# Shaping a minibinder for an SCP2 domain

A phenylalanine juts from one helix of our target, an SCP2 domain-containing protein from Pseudomonadota, in a site that mixes leucines with arginines. Our starting binder has 70 residues and meets this surface with two helices. All structures and binding effects here are computed, and however plausible, none has been measured.

Target sequence: MTLPLETLKERAAGDALLARFALDFDCALLIGDGDTDWLVRITRGEVVQVTKGPFIMPKTDLRLRAASDTWSKFLAPVPPPGYHDLLALRRFRRIQIEGDIQLMSAYLFYLKRLFALLRA

Starting binder: SQLAFFREMFRGGLKNARLLSKRKNFTPADYRVLELMKREARRDFERAVRDDRRRRRGGGDDDDDEEEEQ

Computed backbone of the complex, before any changes:
Amino acid sequence: MTLPLETLKERAAGDALLARFALDFDCALLIGDGDTDWLVRITRGEVVQVTKGPFIMPKTDLRLRAASDTWSKFLAPVPPPGYHDLLALRRFRRIQIEGDIQLMSAYLFYLKRLFALLRA
Amino acid sequence: SQLAFFREMFRGGLKNARLLSKRKNFTPADYRVLELMKREARRDFERAVRDDRRRRRGGGDDDDDEEEEQ
């Protein structure tokens, strides 16, 4: 199973925990699922657009890229050791994270909840 | 590098905690979650420091896992 990003905007719109961590988060977030890129636009904490690639030189703030197999394990109901958390993925070099790292840190709970919504 | 990444995450987490603590609608439950996040980020950074030291020592003779702070 790959990331079900086509449904992310709908899932996020009704989530109370995501709204709690939203603050004024603005982010053009690129998510790479194997060879497929997705662009998630977040404006003032709301997911306003999700677009499937390919893209030519997209303007992004943060880029999270992993193999489809990595995302499948991450989304499993009981992830294997080291696949439950984005930072565990990073520690074991299973995800490439580029861009504004301080922005990622500031909104880490938002991002963790966003990916958790994909798991449900 | 791994160390640089986790250093930035820890520093950003501290900055975020300071900014969020100033918001009027921030509840005690929100504050508790934020404190747990700061603790996790610190632990991750300290683990990255230990991992880096093992690699510098030529690796291979240290097979114990990193110790985590409580």

Each mutant is built on the running best, and its mutations carry forward only if it takes over.

## Along the first helix

Q: Does mutating phenylalanine 6 to tyrosine and glutamate 8 to aspartate make the binder less effective?

A: No, it is predicted to be equally effective. The binder shifts, and its Tyr6 trades packing against target Arg90 and Arg91 for a hydrogen bond to Leu87's backbone. The shorter Asp8 loses a hydrogen bond to target Gln102. Gains and losses may cancel.

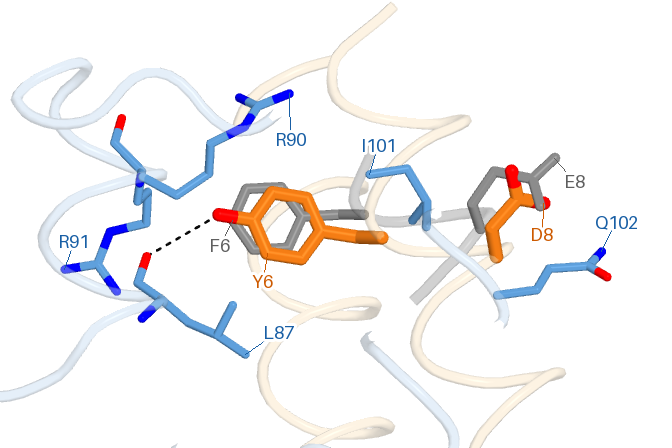
Phenylalanine 6 to tyrosine and glutamate 8 to aspartate (old gray, new orange), near target Leu87, Arg90, Arg91 and Gln102 (blue). These views use one predicted model apiece and draw its polar contacts as dashes; the text follows the consensus of the predictions, so the two can differ.

Q: How should methionine 9 to isoleucine rank against the running best?

A: Level with it, by prediction. The branched side chain no longer reaches target Leu108 but keeps Leu87, Ile101, Met104 and Ser105, which apparently suffices.

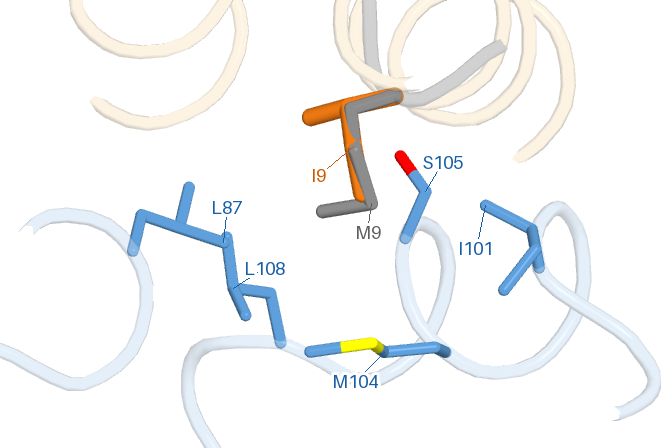
Methionine 9 to isoleucine, among target Leu87, Ile101, Met104 and Leu108.

Q: Is the binder stronger or weaker with glycine 12 to aspartate and aspartate 51 to asparagine?

A: Weaker, the prediction says. Beforehand, binder Gly12 grazes target Ser105, and binder Asp51 forms a salt bridge with target Arg91. The mutant cannot be placed reliably, so contacts cannot assign blame.

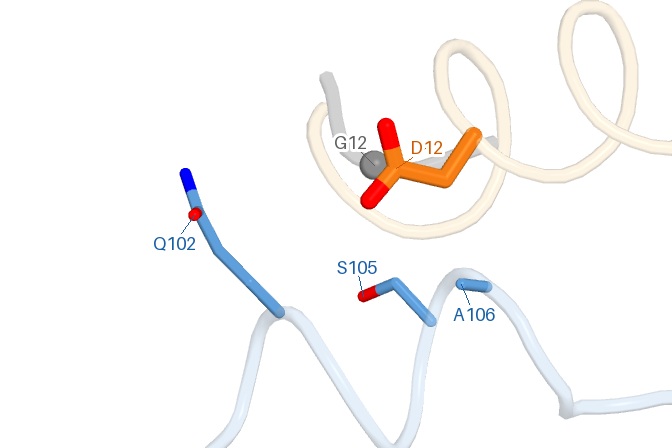
Glycine 12 to aspartate, beside target Gln102, Ser105 and Ala106.

Q: Do asparagine 16 to threonine and glutamate 67 to aspartate impair binding?

A: No, predicted binding is far better, making this the running best. The pose shifts, and binder Thr16 keeps its predecessor's contact with target Ala106, adding a hydrogen bond to that residue's backbone and packing against Phe109. Threonine's hydroxyl and methyl suit this double role. Binder position 67 has no lasting contact either way, so Thr16 is the likelier cause, though untested alone.

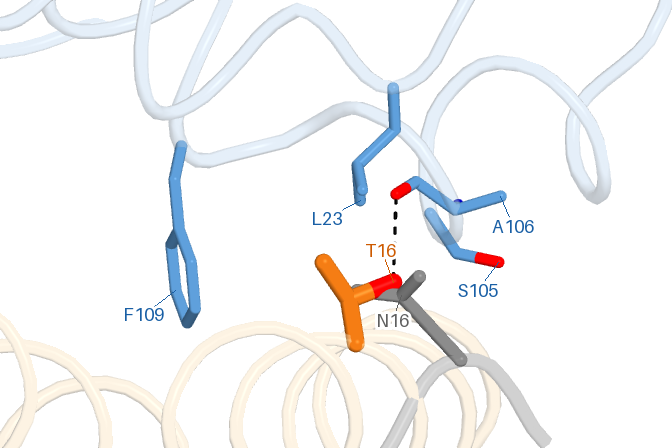
Asparagine 16 to threonine, with target Ala106 and Phe109.

Q: Where do phenylalanine 5 to tyrosine and phenylalanine 26 to tryptophan place the binder?

A: Far below the running best in predicted binding. Binder Phe5 nestles among target Leu87, Arg90, Ile97, Ile101 and Met104, while binder Phe26 rests on target Arg20 and Phe21. Either larger replacement might fit badly, but no trustworthy pose emerges to tell us.

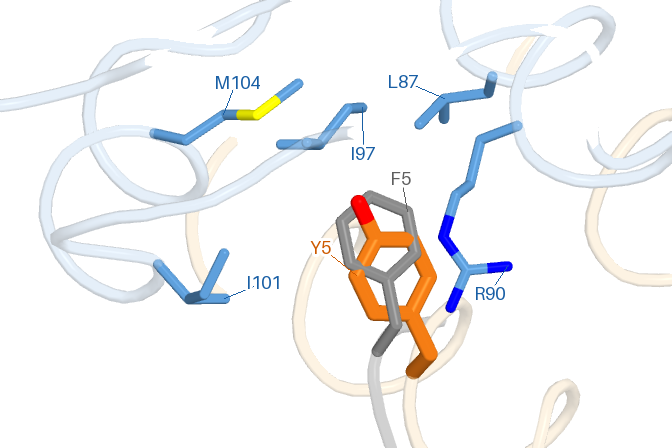
Phenylalanine 5 to tyrosine, among target Leu87, Ile97, Ile101 and Met104.

## Across both helices

Q: Do glutamate 8 to asparagine and aspartate 44 to asparagine strengthen or weaken binding?

A: They weaken predicted binding greatly. Binder Asn8 loses the hydrogen bond to target Ser105 and only brushes Ile101 and Gln102, while binder Asn44 gains packing on target Leu87. Either mutation could be responsible.

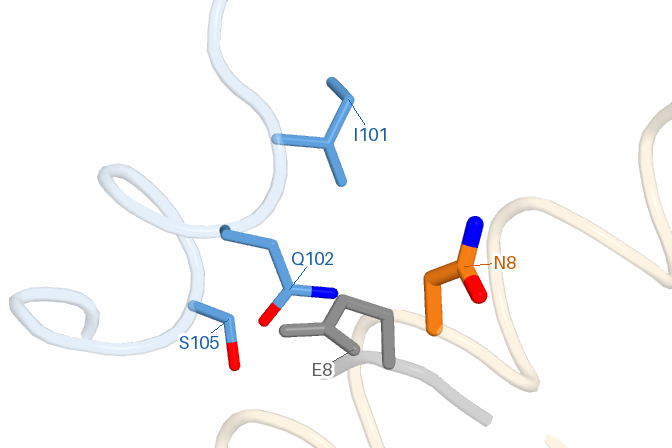
Glutamate 8 to asparagine, near target Ile101, Gln102 and Ser105.

Q: Does aspartate 44 to glutamine make the binder less effective?

A: Yes, far less, as modelled. Both side chains merely skim the target near Leu87. The cost may lie elsewhere: binder Glu40 loses its salt bridge to target Lys112, and binder Asn25 its backbone hydrogen bond to target Arg20.

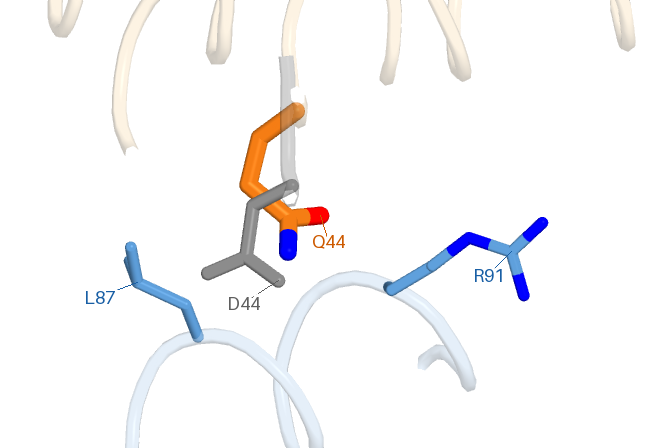
Aspartate 44 to glutamine, beside target Leu87 and Arg91.

Q: How should glycine 13 to serine plus aspartate 44 to glutamine rank?

A: Above the running best in predicted binding, so both carry forward. Two glancing contacts become packing: binder Ser13 against target Phe109, and binder Gln44 against target Leu87 and Arg91. Since Gln44 alone hurts, serine makes the difference, perhaps by helping the glutamine settle.

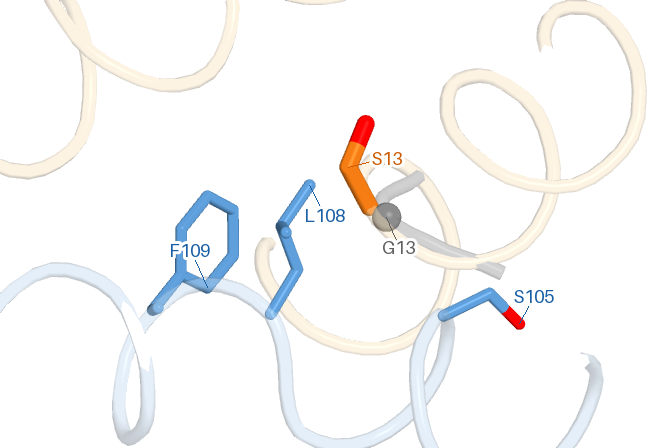
Glycine 13 to serine, with target Ser105, Leu108 and Phe109.

Q: Is the leucine 34 to asparagine mutant stronger or weaker?

A: Much weaker, by prediction. Binder Leu34 leans on target Phe109, whereas asparagine finds no stable partner. The pose moves, and binder Ser13 leaves that ring too. A polar amide seems poor cover for this aromatic surface.

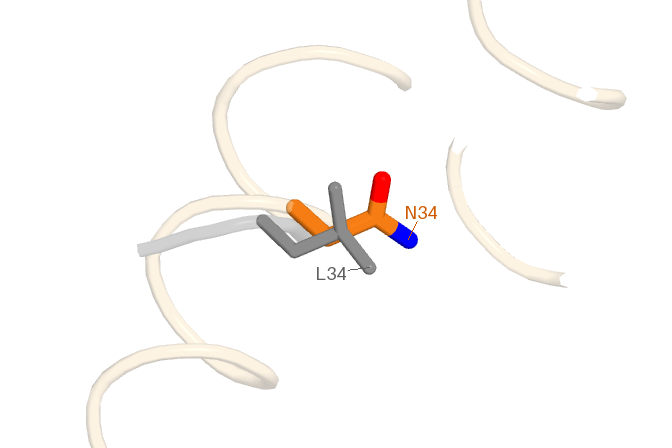
Leucine 34 to asparagine, with the old binder overlaid on the new pose and no target residue close enough to draw.

Q: Does arginine 47 to leucine reduce binding?

A: No, computed binding improves, and this becomes the running best. The binder's arginine holds a positive charge beside target Arg91. Leucine keeps the packing and presumably relieves the repulsion, while binder Gln44 gains a hydrogen bond to the same target arginine.

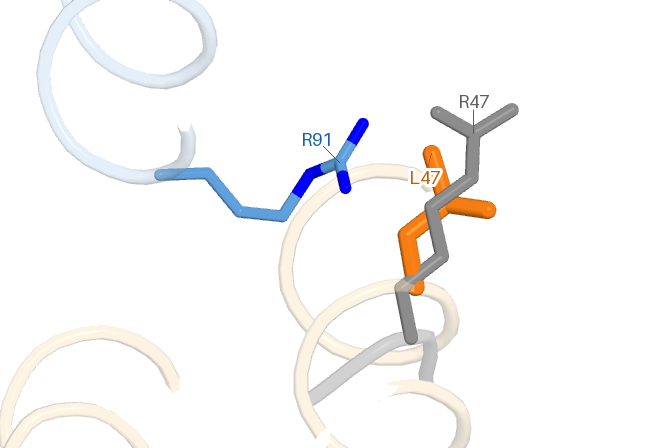
Arginine 47 to leucine, against target Arg91.

## Around the target's Ser105

Q: Where does glutamate 8 to glutamine rank?

A: Level with the running best, as modelled. Both side chains touch and hydrogen-bond to target Ser105, suggesting that the charge is dispensable.

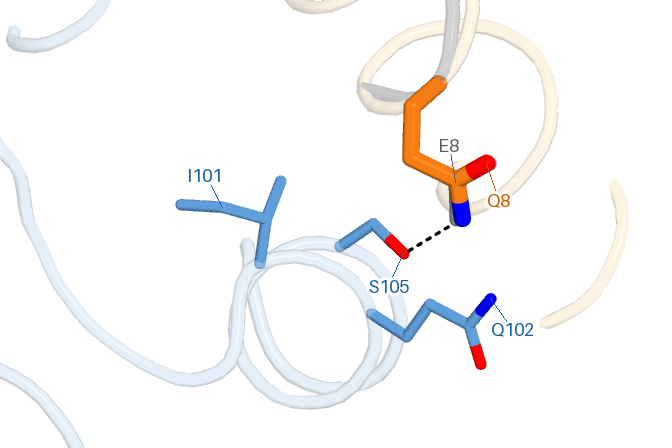
Glutamate 8 to glutamine, near target Ile101, Gln102 and Ser105.

Q: Is the glycine 12 to threonine mutant stronger or weaker?

A: Neither, it is predicted to be about on par. Where glycine hardly reaches target Ser105, threonine hydrogen-bonds to it and also contacts Ala106. However, binder Met9 and Thr16 lose packing on target Ile101 and Ala106 respectively, possibly offsetting the gain.

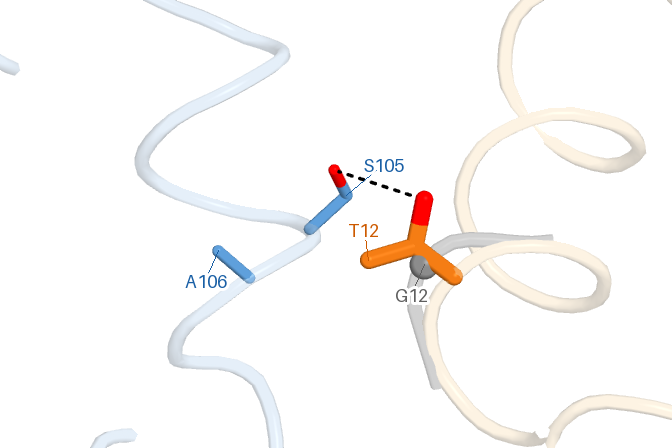
Glycine 12 to threonine, beside target Ser105 and Ala106.

## The edges of the site

Q: Do aspartate 51 to alanine and glutamine 70 to glutamate make the binder less effective?

A: No, it is expected to bind about equally well. The salt bridge from binder position 51 to target Arg91 disappears, and the binder's last residue has no stable contact before or after. That bridge looks expendable here.

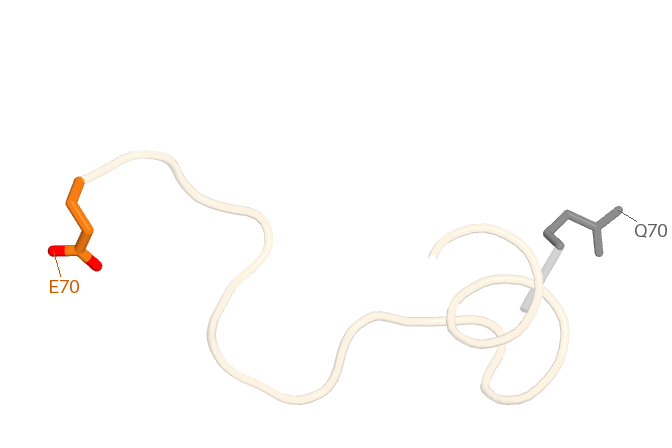
Glutamine 70 to glutamate, with the old binder overlaid on the new pose and no target residue near enough to show.

Q: How does arginine 23 to glutamine rank?

A: Level with the running best, by prediction. This binder loop residue goes from resting on target Leu23 to grazing it and Arg20, so the original contact probably contributes little.

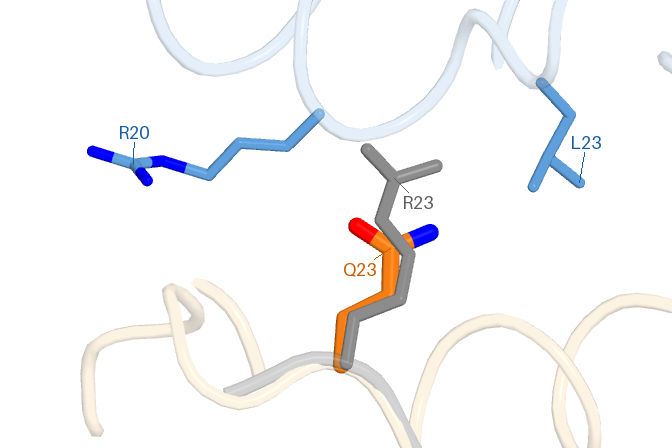
Arginine 23 to glutamine, near target Arg20 and Leu23.

Q: Does leucine 20 to tyrosine give a stronger or weaker binder?

A: Weaker, as computed. Tyrosine keeps contact with target Phe21 and Leu23 and adds a hydrogen bond to Phe21's backbone, but loses Phe109. Binder Lys38 also leaves that ring. The lost packing appears to outweigh the new bond.

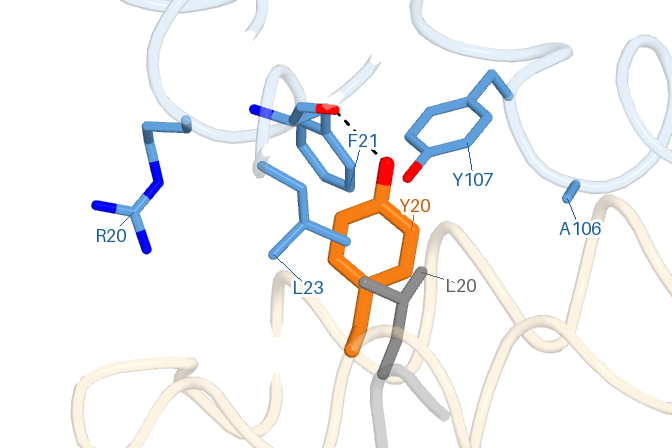
Leucine 20 to tyrosine, with the old binder overlaid on the new pose, near target Phe21, Leu23 and Ala106.

## Along the second helix

Q: Do alanine 29 to glutamate and alanine 41 to valine impair binding?

A: No, predicted binding improves, and this mutant takes over as the running best. Binder Val41 packs against target Leu87 and Leu108, which alanine scarcely reaches, and binder Ser13 gains a backbone hydrogen bond to target Ser105. Binder position 29 makes no lasting contact either way, so filling a hydrophobic gap is the likelier explanation, though valine is not tested alone.

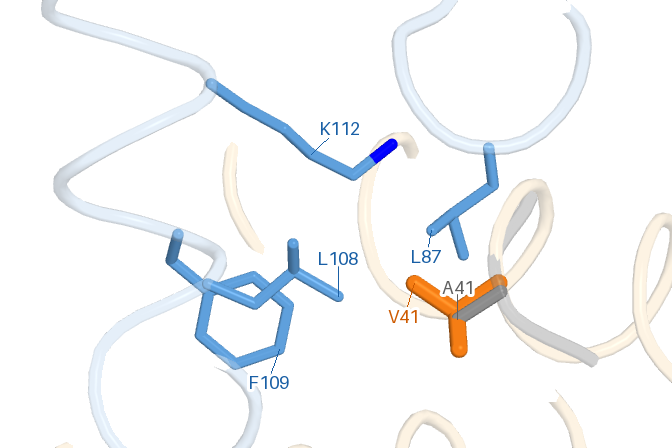
Alanine 41 to valine, with target Leu87, Leu108, Phe109 and Lys112.

Q: Where should glutamine 44 to glutamate rank?

A: Level with the running best in predicted binding. The hydrogen bond to target Arg91 becomes a salt bridge, and packing on Leu87 and Ala88 persists. The new charge also sits near the target's negative Asp85, so attraction and repulsion may balance.

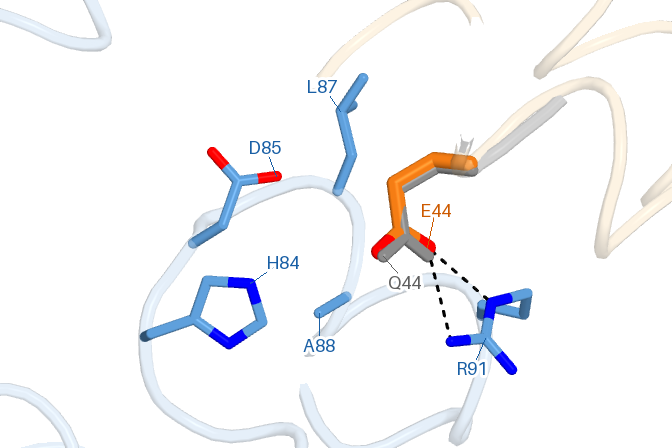
Glutamine 44 to glutamate, among target Asp85, Leu87, Ala88 and Arg91.

## What this target wants

The best design carries Ser13, Thr16, Glu29, Val41, Gln44, Leu47 and Asp67, and is predicted to bind far better than the start.

Final binder: SQLAFFREMFRGSLKTARLLSKRKNFTPEDYRVLELMKREVRRQFELAVRDDRRRRRGGGDDDDDEDEEQ

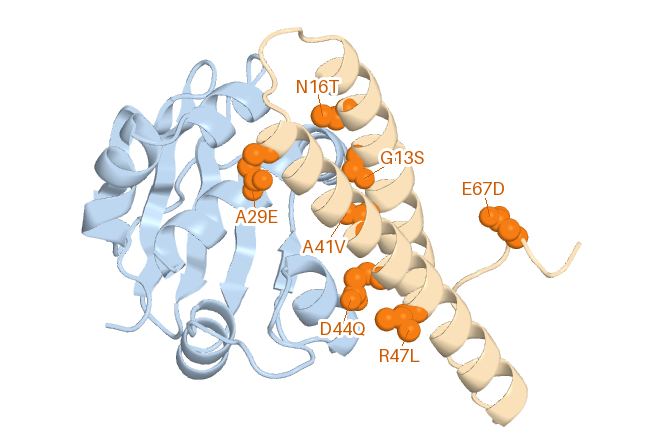
The final complex, with the target pale blue, the binder pale orange and side chains that differ from the start as orange spheres.

The predictions favor hydrophobic cover for two neighboring patches. Binder Phe5, Met9 and Val41 cover the region around target Leu87, with isoleucine acceptable at 9. Binder Leu20, Leu34 and Met37 cover the region around target Phe21 and Phe109. Small hydroxyl-bearing side chains suit binder positions 13 and 16, where the first helix runs close to the target's backbone.

Near target Arg91, they favor leucine over a positive charge at binder position 47, and accept glutamine or glutamate at 44 with Ser13 present. Glutamate or glutamine also serves at binder position 8.

They argue against asparagine at 34, tyrosine at 20 and enlarging the rings at 5 and 26 together. An added hydrogen bond brings no predicted gain in the mutants that give up packing to make it.